Single-residue edits to an antibody Fv designed against a DUF2283 domain-containing protein

The target was a DUF2283 domain-containing protein from unclassified Candidatus Micrarchaeota, with this sequence: MNRMQYDEDSDSLYVTISAKPAYLTAEISPRIGVDVTAEGRPVGVEILEASKVVSDLLQRKVERSEVKRLLCRINEDDAIYLNFTLGSEHAALALPKAYKSPIL

The starting design had a heavy chain (H:) and a light chain (L:), each numbered sequentially: VH: QVQLQESGPGLVKPSQTLSLTCTVSAYSDSDGYNLNWIRQHPGKGLEWIGYIFYSGAIVYNPSLKSRVTISRDTSKNQFSLKLSSVTAADTAVYYCARDDQFRRMFSWGQGTTLTVSS VL: DIQMTQSPSSLSASVGDRVTITCRASQNIGYRLAWYQQKPGKVPKPLIYSAKKLFSGVPSRFSGSGSGTDFTLTISSLQPEDVATYFCHQGYQLPYTFGAGTKLELK

Here is the predicted structure of the unmutated complex.
Amino acid sequence: MNRMQYDEDSDSLYVTISAKPAYLTAEISPRIGVDVTAEGRPVGVEILEASKVVSDLLQRKVERSEVKRLLCRINEDDAIYLNFTLGSEHAALALPKAYKSPIL
Amino acid sequence: QVQLQESGPGLVKPSQTLSLTCTVSAYSDSDGYNLNWIRQHPGKGLEWIGYIFYSGAIVYNPSLKSRVTISRDTSKNQFSLKLSSVTAADTAVYYCARDDQFRRMFSWGQGTTLTVSS
Amino acid sequence: DIQMTQSPSSLSASVGDRVTITCRASQNIGYRLAWYQQKPGKVPKPLIYSAKKLFSGVPSRFSGSGSGTDFTLTISSLQPEDVATYFCHQGYQLPYTFGAGTKLELK
């Protein structure tokens, strides 16, 4: 399982892809940012309003207390896949794989 | 929790190398924390010098990269700053500070004043 | 580097006043903004992270708002112990950068 940090008060979730410094955050959508190295390699994903994002994925209301028990495994293939597990429930979020740093 | 304490010489002469050390209590029990050097100039405010990422990678502010070295001694729970070829512009209060990549909020040490005087 | 511009550079206010301090980033930094309080002769203390989240132990009279390029720190009712310099910090992109600070004084 990938390292996950959740702040219930802000409903912010951070999933670590690799233990390398983030150079900047690439905003994918209003709720999703991907931290990248200076070379544009993904190192982490931040999800804002995480209970709402997970609710959309599972097609049911997910409370913040349930997000605290969420597990995540990230794999990279043709995209970055965040594979969530909540008890017996499973969902995946696919994100763009390639990123370009505007500061080279 | 965490307690950060800087130590250093207080006064150095121009062209010398500044050497500072930060002692971090309970750091070895903390996962995912980065250790930063930040300085506060009397007239220019705050400047991030660089950090040791929790996994060991070191990143410097490009403005200082040619003169700065950050290192750590895990056996002593210490990390250090060396700044070469100092000038009066390097006069500042130097802080070590802890953050993580999730919140990016600094917990600051006590600070140590460095004066560069000819 | 991302420049952080604070305004005003200083202000005077009376106990009980609502105080507003602004921070503007030279480019979009999303929500990656923090606020610190530094009393004279003391180390900086965290107030706000992620633009609006109150740090543990910070009085509820402090609040933060904004996203993108324009951010605000508000003290809803100024207290005598709030005399300090306040500064912002962007954690969006390396190198991290700071505002020049706003010095808050009592009238």
């Amino acid at each position: 399982m990938n390292r996950m940090q959740y702040d219930e008060d802000s409903d912010s979730l951070y999933v670590t892809i690799s233990a390398k410094p983030a150079y900047l955050t690439a905003e994918i959508s209003p709720r999703i940012g991907v931290d990248v190295t200076a070379e544009g390699r993904p190192v982490g994903v931040e999800i804002l309003e995480a209970s709402k994002v997970v609710s959309d994925l599972l097609q049911r209301k997910v409370e913040r207390s349930e997000v605290k028990r969420l597990l995540c495994r990230i794999n990279e293939d043709d995209a970055i896949y965040l594979n969530f597990t909540l008890g017996s429930e499973h969902a995946a979020l696919a994100l763009p794989k390639a990123y370009k740093s505007p500061i080279l | 929790q965490v307690q950060l304490q800087e130590s250093g010489p207080g006064l150095v002469k121009p062209s010398q190398t500044l050497s500072l050390t930060c002692t971090v209590s309970a750091y070895s029990d903390s996962d995912g924390y980065n250790l930063n050097w930040i300085r506060q100039h009397p007239g220019k405010g705050l400047e991030w010098i660089g950090y040791i990422f929790y996994s060991g990678a070191i990143v410097y502010n490009p403005s200082l990269k040619s003169r700065v070295t950050i290192s750590r001694d895990t056996s002593k729970n210490q990390f250090s700053l060396k700044l070469s070829s100092v000038t009066a512009a390097d006069t500042a209060v130097y802080y070590c500070a802890r953050d993580d990549q999730f919140r990016r909020m600094f917990s600051w040490g006590q600070g140590t004043t460095l004066t560069v005087s000819s | 580097d991302i420049q952080m511009t604070q305004s005003p550079s200083s202000l005077s206010a009376s106990v009980g006043d609502r105080v507003t301090i602004t921070c503007r980033a030279s480019q979009n930094i999303g929500y990656r903004l923090a606020w610190y309080q530094q009393k004279p002769g003391k180390v900086p203390k965290p107030l706000i992270y992620s633009a609006k989240k109150l740090f543990s132990g910070v009085p509820s009279r402090f609040s933060g708002s904004g996203s993108g390029t324009d951010f605000t720190l508000t003290i809803s009712s100024l207290q005598p112990e709030d005399v300090a310099t306040y500064f912002c910090h962007q954690g969006y992109q390396l190198p991290y950068t700071f505002g020049a600070g706003t010095k808050l004084e009592l009238k």

All structures and binding outcomes described here were computed, not measured.

The first edit, H:Y54L in CDR-H2, yielded a variant predicted to grip the target far less firmly than the starting design. The tyrosine had rested against A19 in a target loop, whereas the leucine variant could not be placed reliably on the target. This suggested that tyrosine supplied more than a hydrophobic surface.

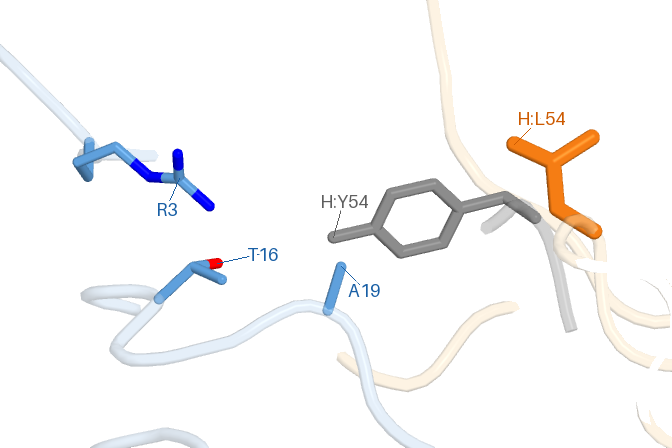
H:Y54L with target R3, T16 and A19, showing the old side chain in gray, the new one in orange and target residues in blue. Only one of the repeated predictions is pictured each time, with dashes for its possible hydrogen bonds; the text goes by what most predictions agree on, which may be fewer bonds.

The variant bearing L:R32S in CDR-L1 was computed to underperform the starting design by a wide margin. The arginine had formed a salt bridge with target E46, and no dependable model of the complex emerged with serine. A short, neutral side chain presumably could not replace that charge pairing.

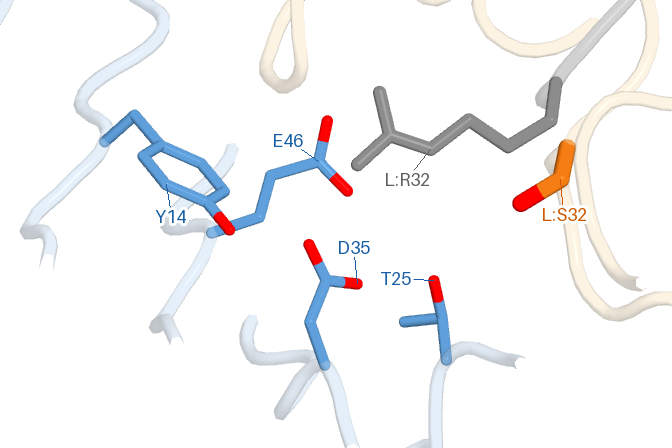
L:R32S with target Y14, T25, D35 and E46.

H:R103Q in CDR-H3 left the Fv binding less tightly, according to the prediction. A salt bridge with target D7 became a hydrogen bond, and H:Q101 lost its hydrogen bond to target Y14. Glutamine still reached the aspartate, so the positive charge was probably what the position missed.

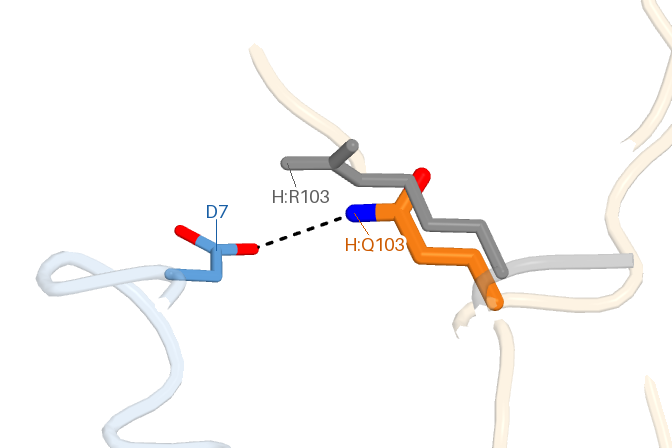
H:R103Q with target D7.

The variant with L:Y31L in CDR-L1 fell short of the starting design in predicted binding. Tyrosine had lain against target E46 and L48 and hydrogen-bonded to the glutamate. Leucine kept only the contact with target L48, suggesting that this patch favored a broad ring carrying a hydrogen-bond donor.

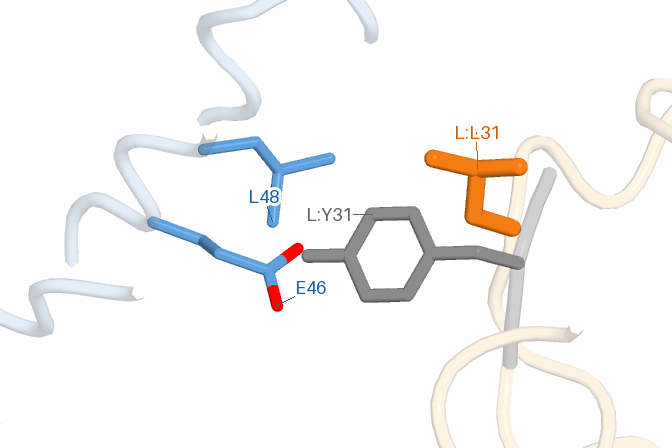
L:Y31L with target E46 and L48.

L:Q93L in CDR-L3 impaired modelled binding. Glutamine had contacted target L24, and leucine reached target Y23 as well. Elsewhere, L:R32 gained polar contacts with target T25 and D35, but H:Y51 parted from target P21, H:Q101 from Y14 and H:F102 from Y6. These heavy-chain losses may have outweighed the gains.

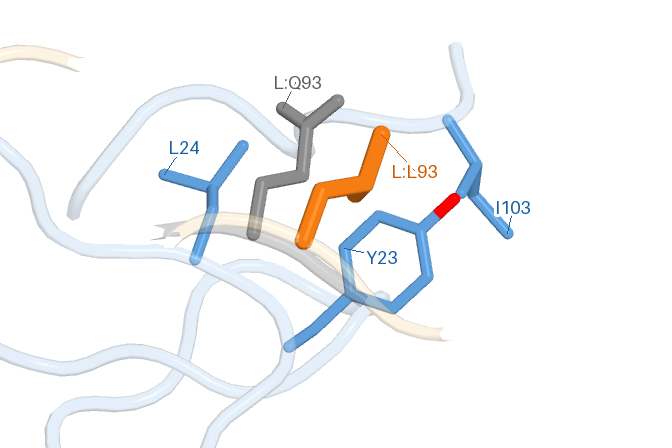
L:Q93L with target Y23, L24 and I103.

H:D31W in CDR-H1 gave a variant expected to hold the target much less firmly than the starting design. A backbone hydrogen bond to target R3 gave way to packing against target M1, R3 and T16, and L:Y92 lost its hydrogen bond to the backbone of target T25. The bulky ring may have shifted the Fv unfavorably, despite new polar contacts from L:R32 and L:Y49.

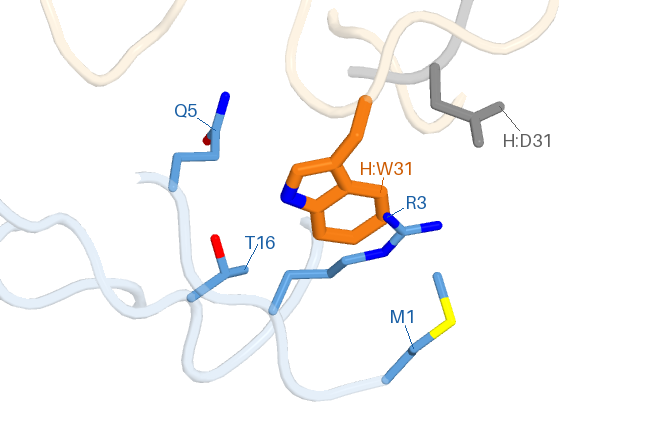
H:D31W with target M1, R3, Q5 and T16.

The variant bearing H:F102W in CDR-H3 performed about like the starting design in the calculations. Phenylalanine had lain across target strand residues Q5, Y6, D7, S12 and Y14. Tryptophan kept these contacts and added hydrogen bonds to target S12 and E46, but H:Q101 and L:Y92 lost hydrogen bonds, possibly cancelling the benefit. The edit was not kept.

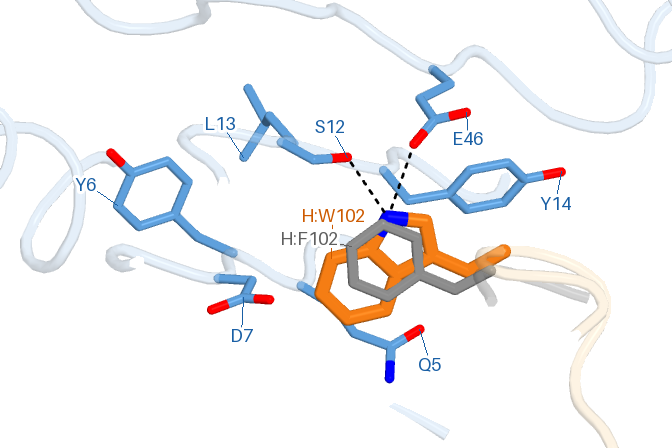
H:F102W with target Q5, Y6, D7, S12, Y14 and E46.

By prediction, H:F53W in CDR-H2 left the Fv binding far less tightly. Phenylalanine had fitted against the target loop at A19, K20 and P21, while the tryptophan variant had no trustworthy bound arrangement. The larger ring was perhaps too bulky for this site.

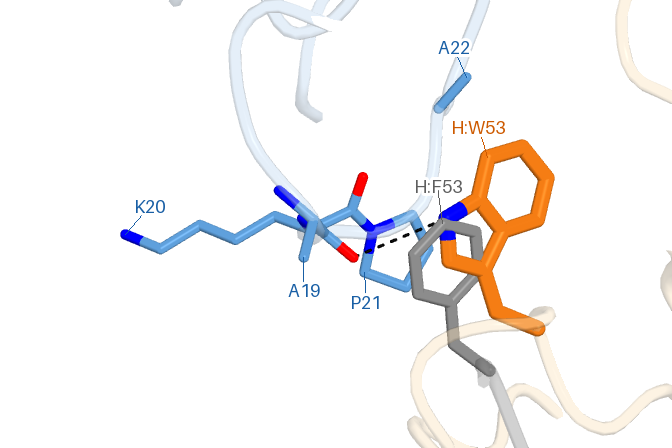
H:F53W with target A19, K20, P21 and A22.

The variant with H:F53N at the same position was predicted to underperform the starting design. Asparagine hydrogen-bonded to the backbone of target A19 but gave up the packing along the loop, and H:Q101 lost its bond to the backbone of target A22. The new polar contact apparently did not compensate for a well-fitted phenyl ring.

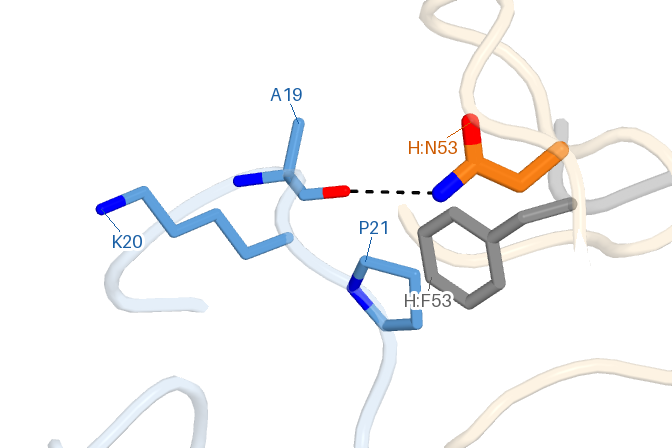
H:F53N with target A19, K20 and P21.

H:Y51L, also in CDR-H2, severely impaired computed binding. Tyrosine had sat against target P21, and with leucine the placement of the Fv became uncertain. Aromatic rings often pair well with proline, an interaction that leucine probably could not reproduce.

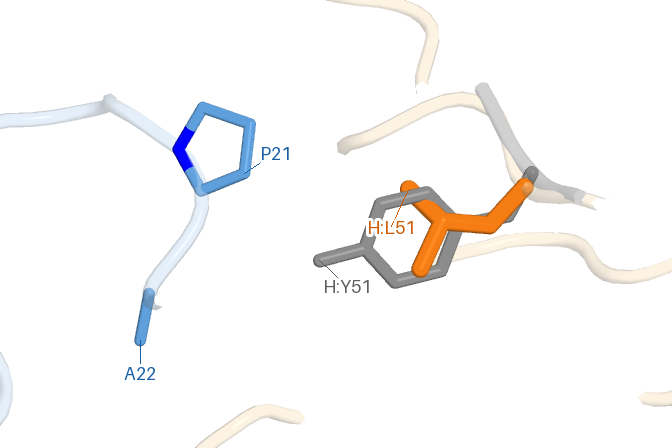
H:Y51L with target P21 and A22.

H:D100Q in CDR-H3 produced a variant with a weaker predicted grip than the starting design. Aspartate and glutamine both only grazed target Q5, so the direct contacts did not explain the result. An indirect effect on the loop was possible, since neighboring H:Q101 lost its hydrogen bond to target Y14.

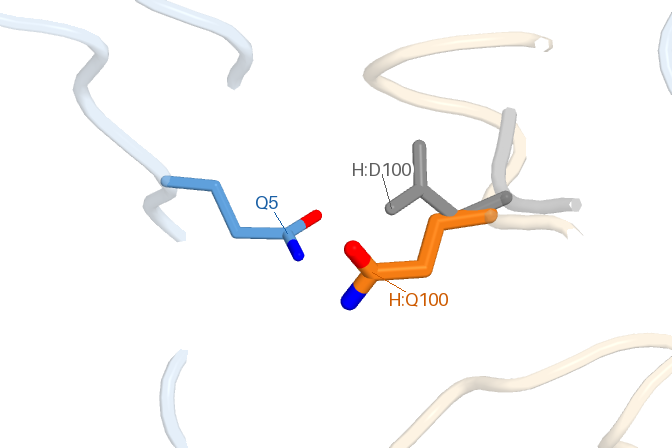
H:D100Q with target Q5.

The variant bearing H:Y54F in CDR-H2 fell far behind the starting design in modelled binding. Phenylalanine contacted target A19 as tyrosine had, although H:Q101 again lost its bond to target Y14. Together with the leucine result, this pointed to a role for the tyrosine hydroxyl, but the contacts did not account for so large a loss.

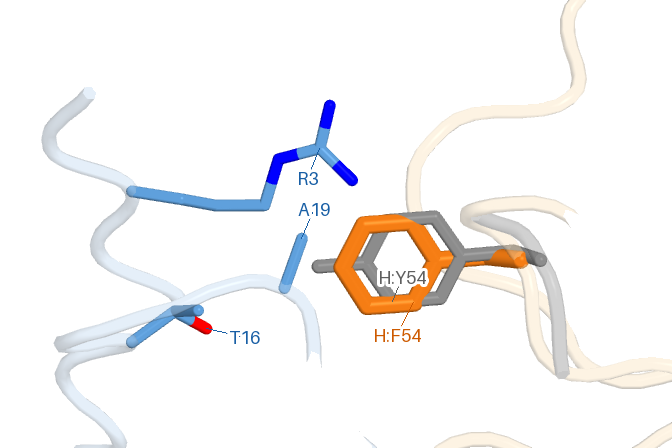
H:Y54F with target R3, T16 and A19.

H:Y51W in CDR-H2 was expected to leave the Fv binding less tightly. Tryptophan preserved the contact with target P21, but H:V59 lost its own contact with that proline. An aromatic ring seemed better tolerated here than leucine, though the larger one may have crowded its neighbors.

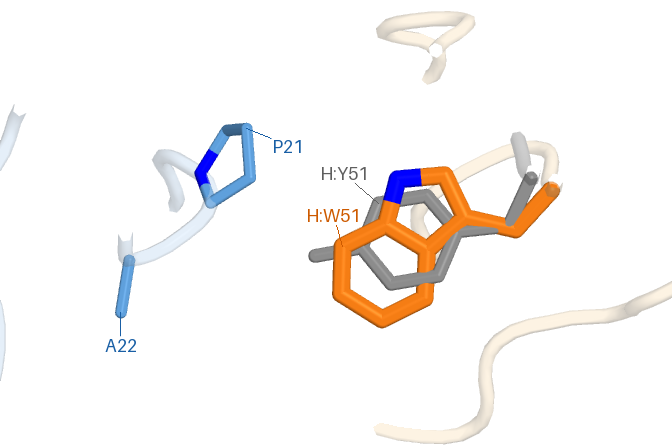
H:Y51W with target P21 and A22.

The variant with H:Y51D greatly underperformed the starting design in the predictions. Aspartate gave up the packing against target P21 and found no consistent partner on the target. The substitutions at this position thus suggested a need for an aromatic face of about tyrosine's size.

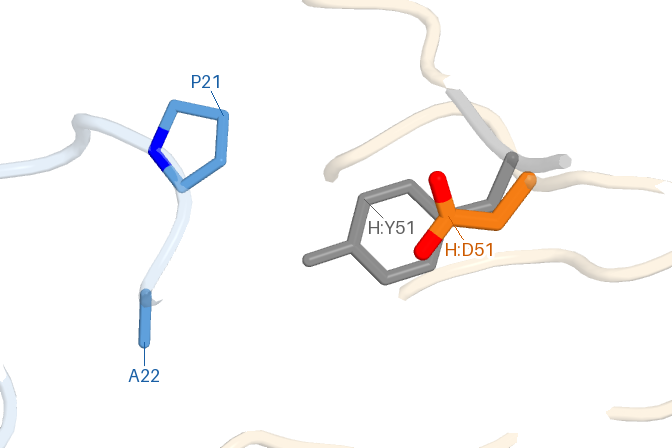
H:Y51D with target P21 and A22.

L:Y31W in CDR-L1 improved predicted binding, and this variant became the best design so far. Tryptophan retained the tyrosine's contacts with target E46 and L48, including a hydrogen bond to the glutamate, and extended onto target E27, I32 and G33. H:R104 and L:R32 also gained hydrogen bonds to target T25. The indole probably suited the site because it covered more of the strand surface while still offering a donor. The bond from H:Q101 to target Y14 disappeared here too, so its loss alone was unlikely to explain the earlier setbacks.

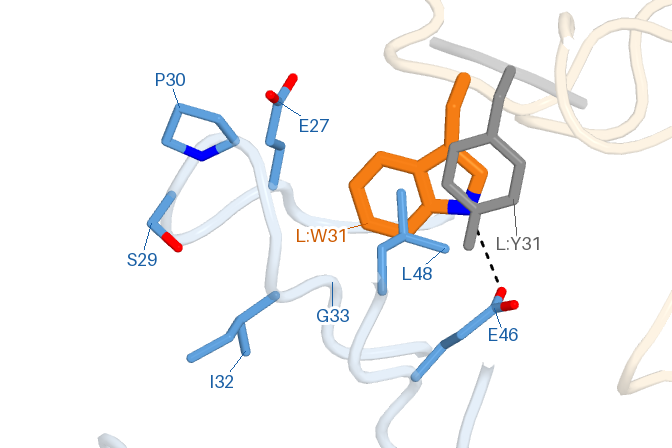
L:Y31W with target E27, I32, G33, E46 and L48.

Adding L:K53N in CDR-L2 yielded a variant computed to grip the target more firmly than the best design so far, and it was carried forward with L:Y31W. Lysine and asparagine both contacted target S10, and framework residue L:Y49 now settled against that serine too. The shorter, neutral side chain may have allowed a closer fit, although the contacts offered only a partial explanation.

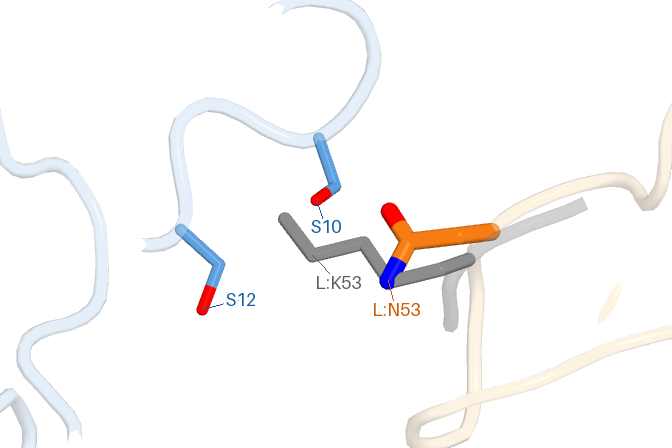
L:K53N with target S10 and S12.

On that background, the variant bearing H:F102V in CDR-H3 was predicted to perform far worse than the best design so far. Valine still touched target Q5, S12 and Y14 but no longer reached Y6, D7 or E46. H:Y51 also separated from target P21, and H:Q101 lost its hydrogen bonds to the backbone of target K20 and A22. Since tryptophan had been tolerated, the site appeared to need a large, probably aromatic side chain.

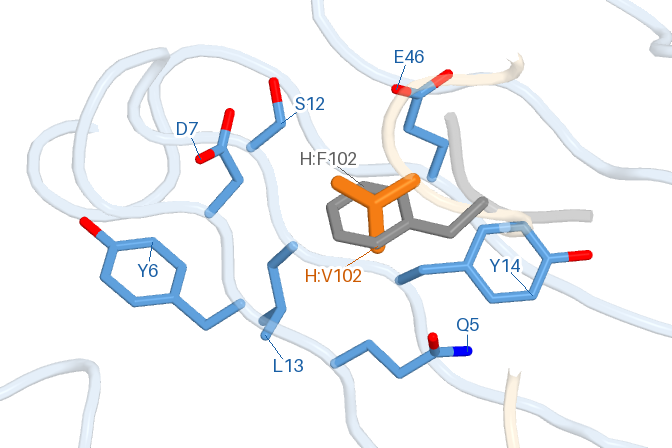
H:F102V with target Q5, Y6, D7, S12, Y14 and E46.

In the model, H:A57D in CDR-H2 left the Fv binding about as tightly as the best design so far, and it was not retained. Aspartate kept alanine's contact with target P21 and added a salt bridge with target K20. The cost of stripping water from the charged groups may have offset their attraction.

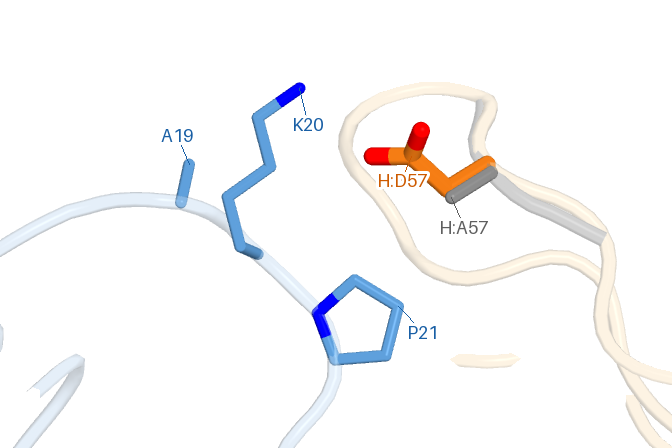
H:A57D with target A19, K20 and P21.

The best design overall combined L:Y31W and L:K53N, had a confidently modelled interface and was predicted to bind far better than the starting design: VH: QVQLQESGPGLVKPSQTLSLTCTVSAYSDSDGYNLNWIRQHPGKGLEWIGYIFYSGAIVYNPSLKSRVTISRDTSKNQFSLKLSSVTAADTAVYYCARDDQFRRMFSWGQGTTLTVSS VL: DIQMTQSPSSLSASVGDRVTITCRASQNIGWRLAWYQQKPGKVPKPLIYSAKNLFSGVPSRFSGSGSGTDFTLTISSLQPEDVATYFCHQGYQLPYTFGAGTKLELK

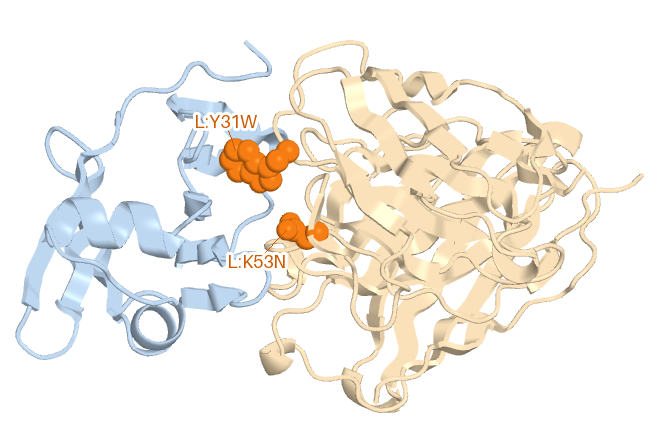
The final complex, with the target in pale blue, the Fv in pale orange and the side chains changed by L:Y31W and L:K53N as orange spheres.

Taken together, the predictions favored aromatic side chains sized to each patch of the target. The strands accepted large rings, with tryptophan preferred at L:31 over target I32, G33, E46 and L48, and either phenylalanine or tryptophan at H:102 near target Q5 and Y14. The target loop from A19 to P21 was more selective, favoring H:Y51, H:F53 and H:Y54 over every replacement tried. Arginines at L:32 and H:103 were preferred opposite target E46 and D7, and asparagine over lysine at L:53 beside target S10. The final model also included a salt bridge from H:R104 to target D35 and hydrogen bonds from H:Q101, L:Y92 and L:L94 to the target backbone, though these positions were not varied.

The predictions argued against replacing these aromatics with aliphatic or small polar residues, enlarging H:Y51 or H:F53, removing the hydroxyl of H:Y54, or neutralizing L:R32 or H:R103. They also disfavored tryptophan at H:31, glutamine at H:100 and leucine at L:93. Added contacts, even a new salt bridge, were not by themselves enough to improve predicted binding.